Interviewer: The target is an endonuclease from Sphingomonadaceae: MFGRPILSAIPVLIAGAFSAQAQEIQRHERHATLPIVAAVTVPATAETLYLSGEVASLPSGAAHADTPQAYGDTEAQTMIVLRKIEQTLARHGYGLGDVVKLPVFLVGVPERQGRLDMAGFTRGYLRFFGTAEQPNLVARTTVQVAALGNPGYLVEIEAVAAKSRRNGERSPPN

The starting minibinder is: MSEEDKEELFAVIREVARERGHSDDNAEMITKHAIKNSEKYDDEDVRNSITMYLKVVFEVPKDKAKELAEKALKILRRS

The two are predicted to dock like this:
Amino acid sequence: MFGRPILSAIPVLIAGAFSAQAQEIQRHERHATLPIVAAVTVPATAETLYLSGEVASLPSGAAHADTPQAYGDTEAQTMIVLRKIEQTLARHGYGLGDVVKLPVFLVGVPERQGRLDMAGFTRGYLRFFGTAEQPNLVARTTVQVAALGNPGYLVEIEAVAAKSRRNGERSPPN
Amino acid sequence: MSEEDKEELFAVIREVARERGHSDDNAEMITKHAIKNSEKYDDEDVRNSITMYLKVVFEVPKDKAKELAEKALKILRRS
Repeated sequence: MFGRPILSAIPVLIAGAFSAQAQEIQRHERHATLPIVAAVTVPATAETLYLSGEVASLPSGAAHADTPQAYGDTEAQTMIVLRKIEQTLARHGYGLGDVVKLPVFLVGVPERQGRLDMAGFTRGYLRFFGTAEQPNLVARTTVQVAALGNPGYLVEIEAVAAKSRRNGERSPPN
Repeated sequence: MSEEDKEELFAVIREVARERGHSDDNAEMITKHAIKNSEKYDDEDVRNSITMYLKVVFEVPKDKAKELAEKALKILRRS
């Protein structure tokens, strides 16, 4: 006769809930001077989106020419490119605040004796990152390349985005 | 930070932006970044970030950028 309750719960392995910290995107080491971070940790449980490199579209009313004059200067092309990236992210349920890595490829310009226009790129970048409305910074690489896929392109940017799954979201079924 | 202090900071940044051929809109953008950073980072980081913005975005010579960054920091730290 069992006059005591049998606690079979002892062999029940209580898997602790995964901590919220283990699922969080972590942005590390804001650079002392640059509006970037040194590193981003993306946990294995995060959803990740890789965007193809993006280039500028011709501005409204521009001549149809494969020239930088038609596409705009480095600042103008950066703003077009980042707006297009923002739109692509939105179509997939992401925002610019979810970007974790931002490789940037710039072509040199005659106004800079063949060097990249860092000032123009930076003015464009600061419209989208580190603002009050979108305060998140990214791990960024910015390099000069000899050319892009069209002689009018001065800017190509790719993005990697990641976000933590929210409570109640499920993995896709097998 | 008082609205008067924000206006004074903007006037400092706008003056140098105009000297370098940049719009008031670009000056406002940089001012907003400086204010946001001042709420989160220490004096050295804020000074260095403002110096970098003036050098990179407005192409201000290094020594003038440091001088203006110090002036901006004094306004940001006014209580």

All structures here, and all verdicts on whether binding rises, falls or holds, are computed rather than measured.

If we introduce Y41W into the binder, should we expect an improvement?

Designer: Yes, an improvement is expected. In this binder loop, tryptophan lies against the target's R30, as tyrosine does. Binder D45 also gains a salt bridge to R30, and binder K36 reaches target A132. The broader ring may help hold the arginine in place. W41 joins the working design.

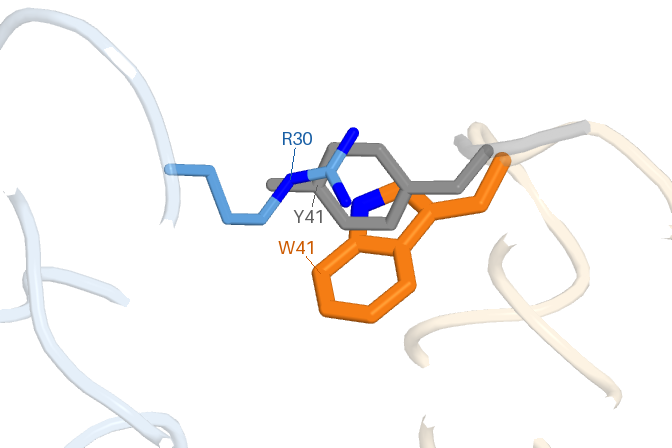
Y41W beside target R30, with the old side chain gray, the new one orange and target residues blue. Dashes in these pictures mark polar contacts in a single prediction; the description keeps to bonds found in a majority of the models.

Interviewer: Does M29W do anything to binding?

Designer: Yes, it greatly weakens predicted binding. M29, in the binder's second helix, rests against target R123, L126 and R127. With tryptophan no reliable complex emerges, perhaps because the rigid ring cannot fit where a flexible chain does.

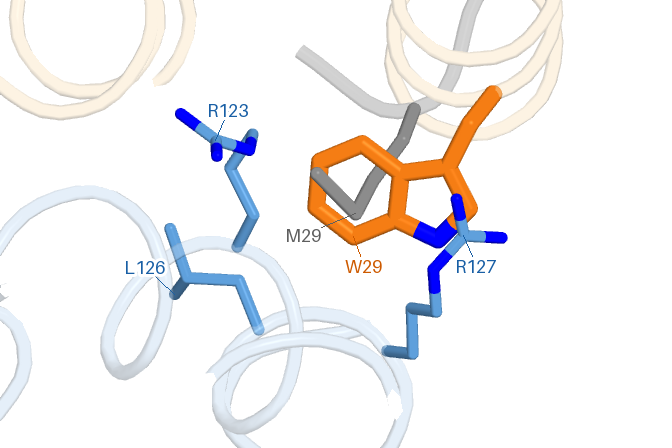
M29W with target R123, L126 and R127.

Interviewer: Is M29R a neutral replacement?

Designer: No, it is predicted to be very detrimental. Methionine's contacts give way to an uncertain placement of the binder. A positive charge beside target R123 and R127 is plausibly repelled.

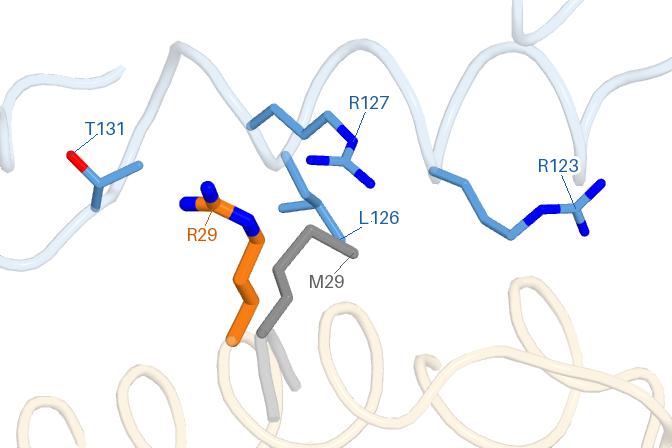
M29R with target R123, L126, R127 and T131.

Interviewer: How would you categorise D25Y?

Designer: As strongly affinity-reducing, by prediction. D25, also in the second helix, forms a salt bridge with target R127. Tyrosine removes the charge and adds bulk, and either could explain why this design finds no dependable position.

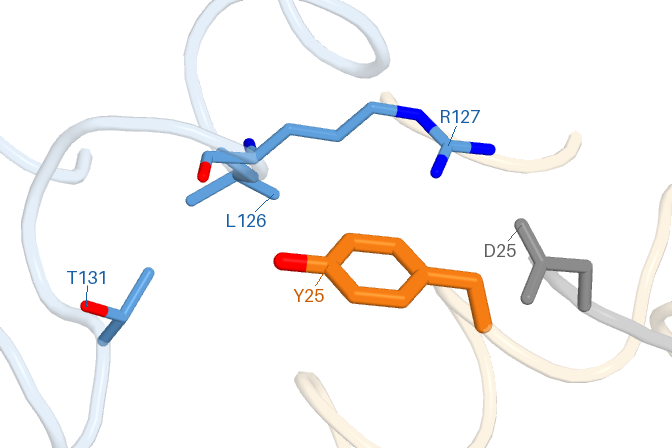
D25Y with target L126, R127 and T131.

Interviewer: What is the expected outcome of H33I with K36F?

Designer: Probably diminished binding. From the second helix, H33 hydrogen-bonds to the target backbone at L126 and G130, and K36 at G130. The new side chains cannot make those bonds. I33 touches only L126, while F36 lies against T131, A132 and P135. Binder Y53 gains target P35, and binder M52 loses target L34. The missing bonds may matter, but this design cannot separate the replacements.

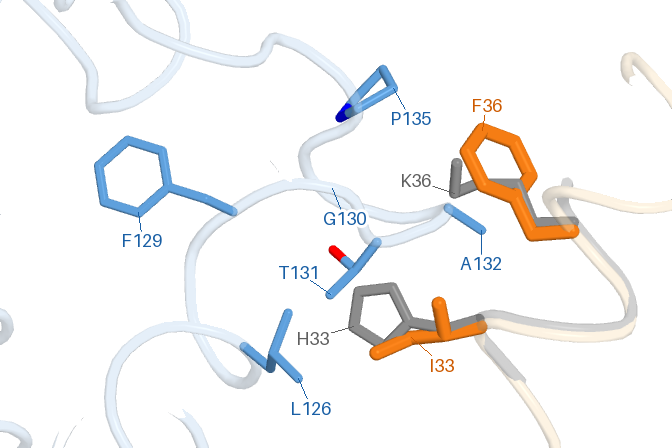
H33I and K36F with target L126, G130, T131, A132 and P135.

Interviewer: Should we expect M29F together with W41Y to improve the binder?

Designer: No, expect a steep decline. There is no trustworthy complex to inspect. Position 29 again receives a ring where methionine fits against the target helix, and position 41 gives up the favored tryptophan beside target R30. Both may contribute.

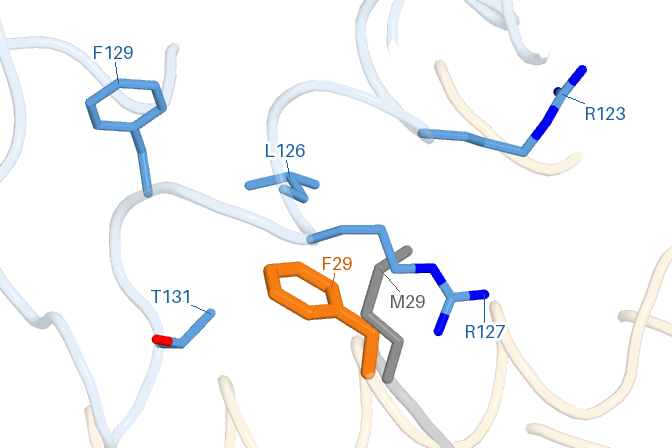
M29F laid onto the earlier design's pose, near target R123, L126 and R127.

Interviewer: Does M52L with V56Y affect binding at all?

Designer: Yes, modelled binding is much weaker. In the binder's third helix, M52 covers the target loop at T33, L34 and P35, and V56 meets target T122. The variant has no convincing placement. Branched leucine might fit the loop poorly, or tyrosine might crowd the target helix.

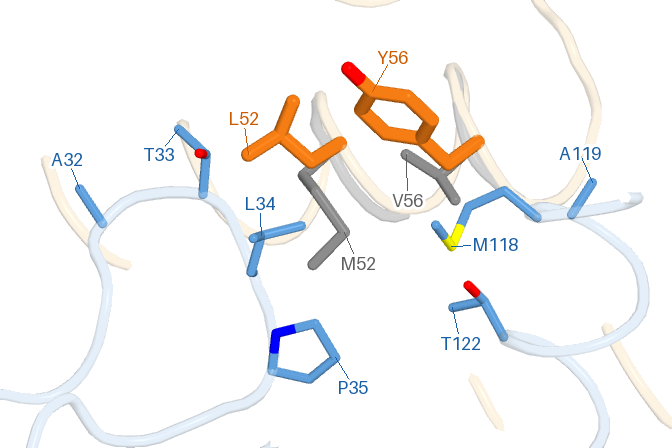
M52L and V56Y laid onto the earlier design's pose, near target T33, L34, P35 and T122.

Interviewer: Is D25M with Y53Q neutral?

Designer: No, the prediction is far worse. The pair removes the acid facing target R127 and the third-helix ring resting on target L126, and the binding arrangement becomes uncertain. Either loss could be responsible.

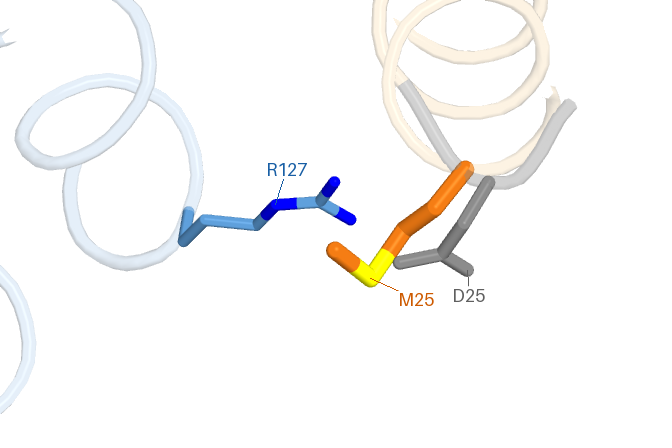
D25M laid onto the earlier design's pose, near target R127.

Interviewer: Is E59Q affinity-enhancing, reducing or neutral?

Designer: Sharply affinity-reducing, as computed. E59, in a binder loop, makes a salt bridge with target R112 and touches A119. Glutamine holds no lasting contact, and the binder shifts, separating its M52 from target L34 and its V56 from target T122. Since glutamate and glutamine are similar in size, the charge probably anchors this edge.

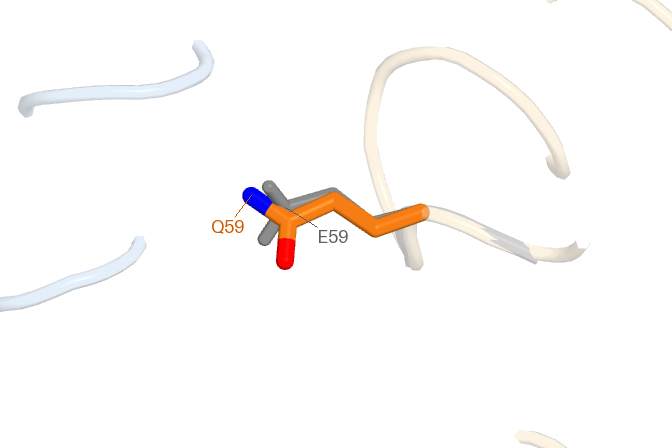
E59Q, with the old binder laid onto the new pose and no target residue near enough to draw.

Interviewer: What should we expect from M29L?

Designer: Probably unchanged binding. Leucine meets target R123, L126 and R127 just as methionine does, so a moderately sized aliphatic chain seems sufficient. The working design keeps M29.

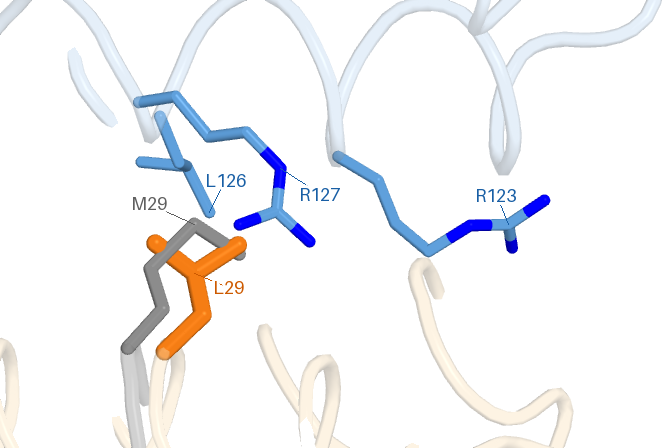
M29L with target R123, L126 and R127.

Interviewer: If we introduce H22F, should the binder improve?

Designer: No, expect a large decline. H22, in a binder loop, only grazes target R123. Phenylalanine makes fuller contact there, but binder K36 loses its packing against target G130 and A132. The local gain may come at the cost of fit elsewhere, though the contacts hardly explain so large a drop.

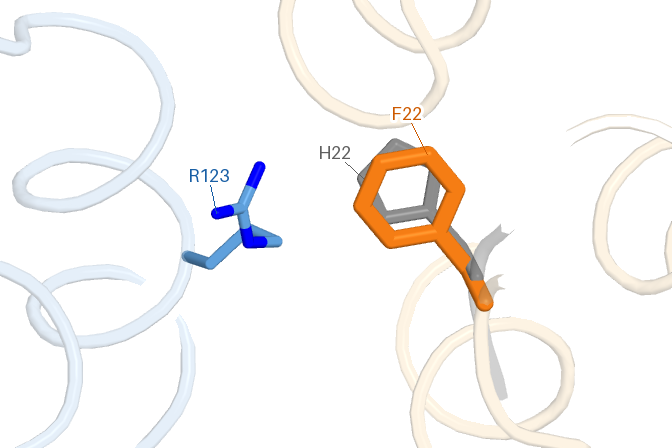
H22F with target R123.

Interviewer: Does I30R make any difference?

Designer: Yes, it severely weakens predicted binding. I30, in the second helix, scarcely reaches target L126, yet arginine leaves the complex unresolved. A long, charged chain might disturb the binder's own packing or be repelled by target R123.

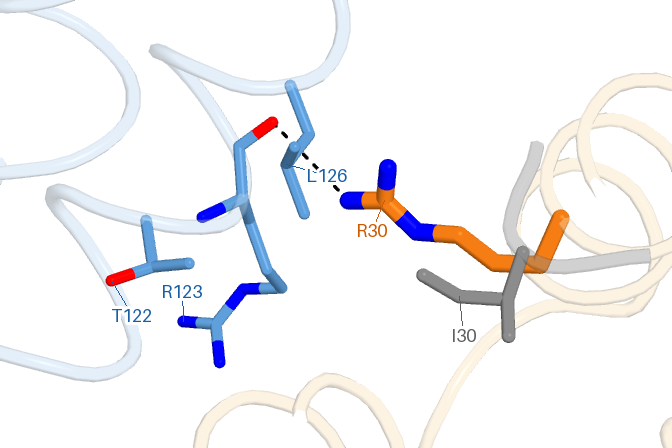
I30R with target T122, R123 and L126.

Interviewer: Is K36F with V56D a neutral change?

Designer: No, it is predicted to be beneficial. F36 gives up lysine's hydrogen bond but spreads over the target loop at G130, T131, A132 and now P135. In the third helix, D56 loses valine's contact with target T122 and only brushes A119. The ring may suit the loop when binder H33 is kept, and an acid may suit this arginine-rich face, but neither is tried alone. Both enter the working design alongside W41.

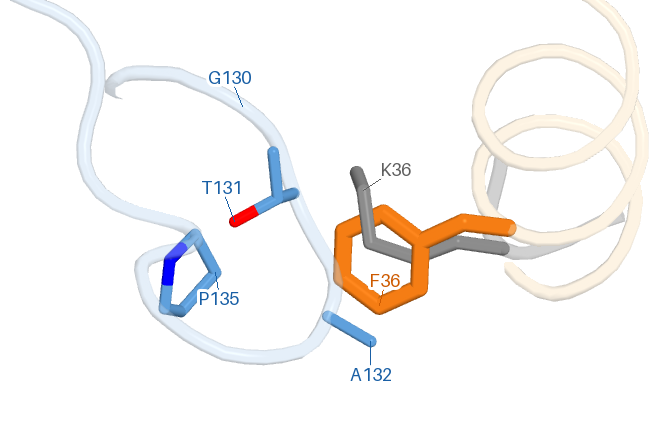
K36F with target G130, T131, A132 and P135.

Interviewer: How would you categorise V57R?

Designer: As strongly affinity-reducing in the predictions. V57, in the binder's third helix, nestles against target T122 and R123, and its backbone hydrogen-bonds to R123. With arginine the binder cannot be placed reliably. A long positive chain probably crowds this spot and repels the target's arginine.

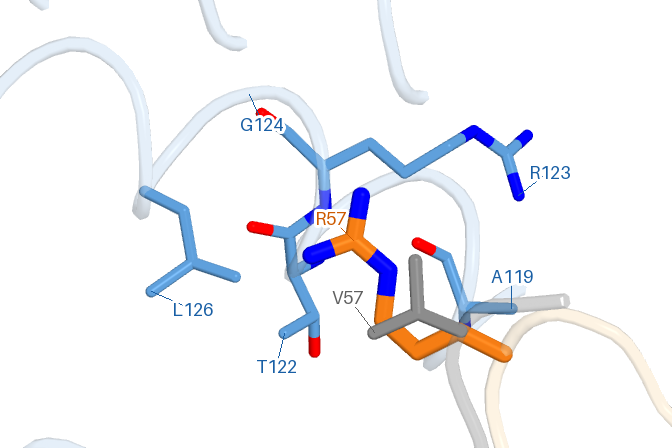
V57R laid onto the earlier design's pose, near target A119, T122, R123 and L126.

Interviewer: What is the expected outcome of H33N with W41Y?

Designer: Probably much diminished binding. Asparagine merely skims target L126, G130 and T131, without histidine's backbone hydrogen bonds. Y41 stays against target R30 and hydrogen-bonds to it, but binder D45 loses its salt bridge there. Both sites may share the blame.

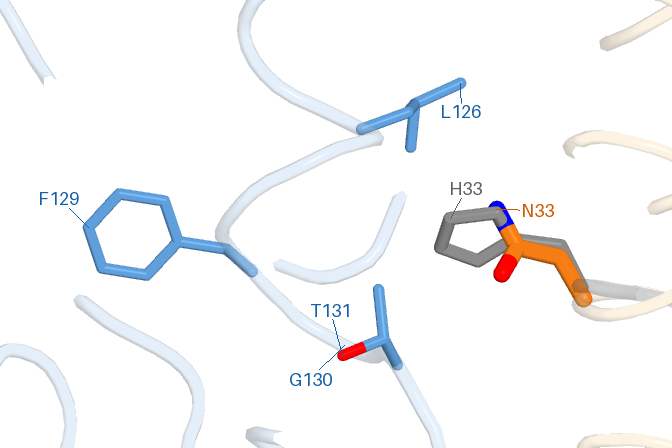
H33N with target L126, F129, G130 and T131.

Interviewer: If we introduce D25Q and M29D, should we expect the binder to improve?

Designer: No, expect no meaningful change. Q25 still touches target R127 but loses the salt bridge, which D29 now supplies while giving up methionine's contacts with target R123 and L126. Binder N26 switches its hydrogen bond from target R127 to E75, binder H33 reaches target P35, and binder S49 hydrogen-bonds to the backbone of target T33. The relocated acid and these new contacts may offset the losses. The working design keeps D25 and M29.

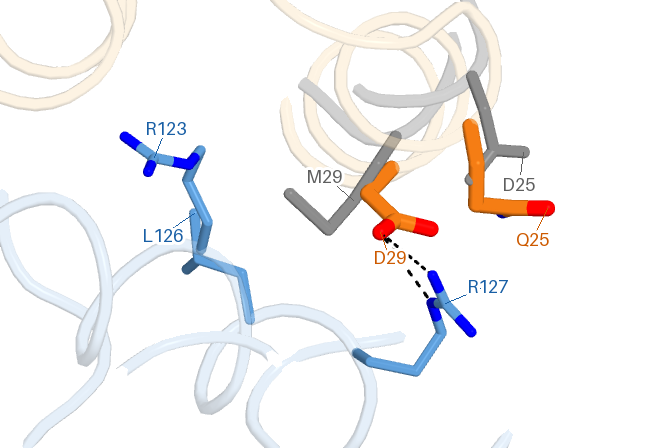
D25Q and M29D with target R123, L126 and R127.

Interviewer: With F36 and D56 now in place, does M29R do anything to binding?

Designer: Yes, once again it greatly weakens predicted binding. Arginine loses methionine's contacts with target R123 and L126 and lies against R127, bringing two positive charges together. That supports repulsion as the likely cause.

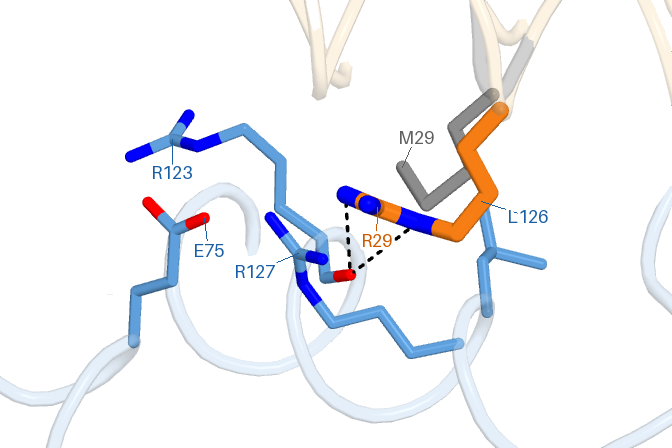
M29R with target E75, R123, L126 and R127.

Interviewer: Which design comes out best overall?

Designer: The one carrying Y41W, K36F and V56D. It is predicted to bind far better than the starting design, with a confidently modelled interface: MSEEDKEELFAVIREVARERGHSDDNAEMITKHAIFNSEKWDDEDVRNSITMYLKDVFEVPKDKAKELAEKALKILRRS

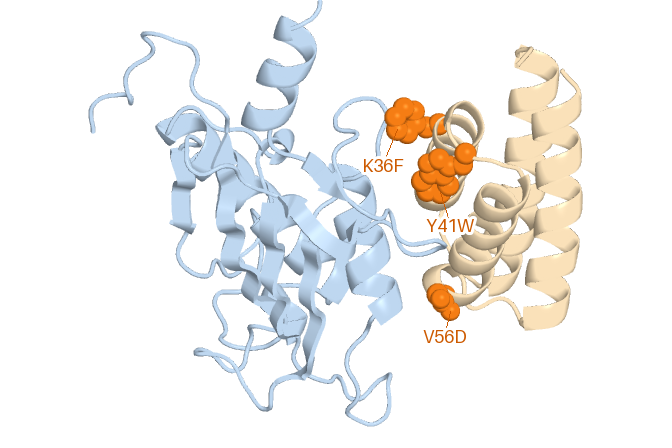
The whole final complex, with the target pale blue, the binder pale orange and the side chains that differ from the start as orange spheres.

Interviewer: What does this target want from a binder?

Designer: The predictions favor acids facing its arginines: binder D25 at target R127, D45 at R30 and E59 at R112. The partner for R127 can apparently sit at binder position 29 instead, with glutamine at 25. Otherwise, position 29 suits methionine or leucine.

They also favor histidine at binder position 33, bonding to the target backbone, and tryptophan at 41, against target R30. Phenylalanine at 36 covers the target loop from G130 to P135, though its benefit appears only together with aspartate at 56. Binder M52, Y53 and V57 supply nonpolar contact with the target's T33 and L34, L126, and T122 and R123, respectively.

The things to avoid are arginine at binder positions 29, 30 and 57, all near the target's positively charged helix, bulky aromatic replacements at 22, 25, 29 and possibly 56, and removing a salt bridge without supplying another.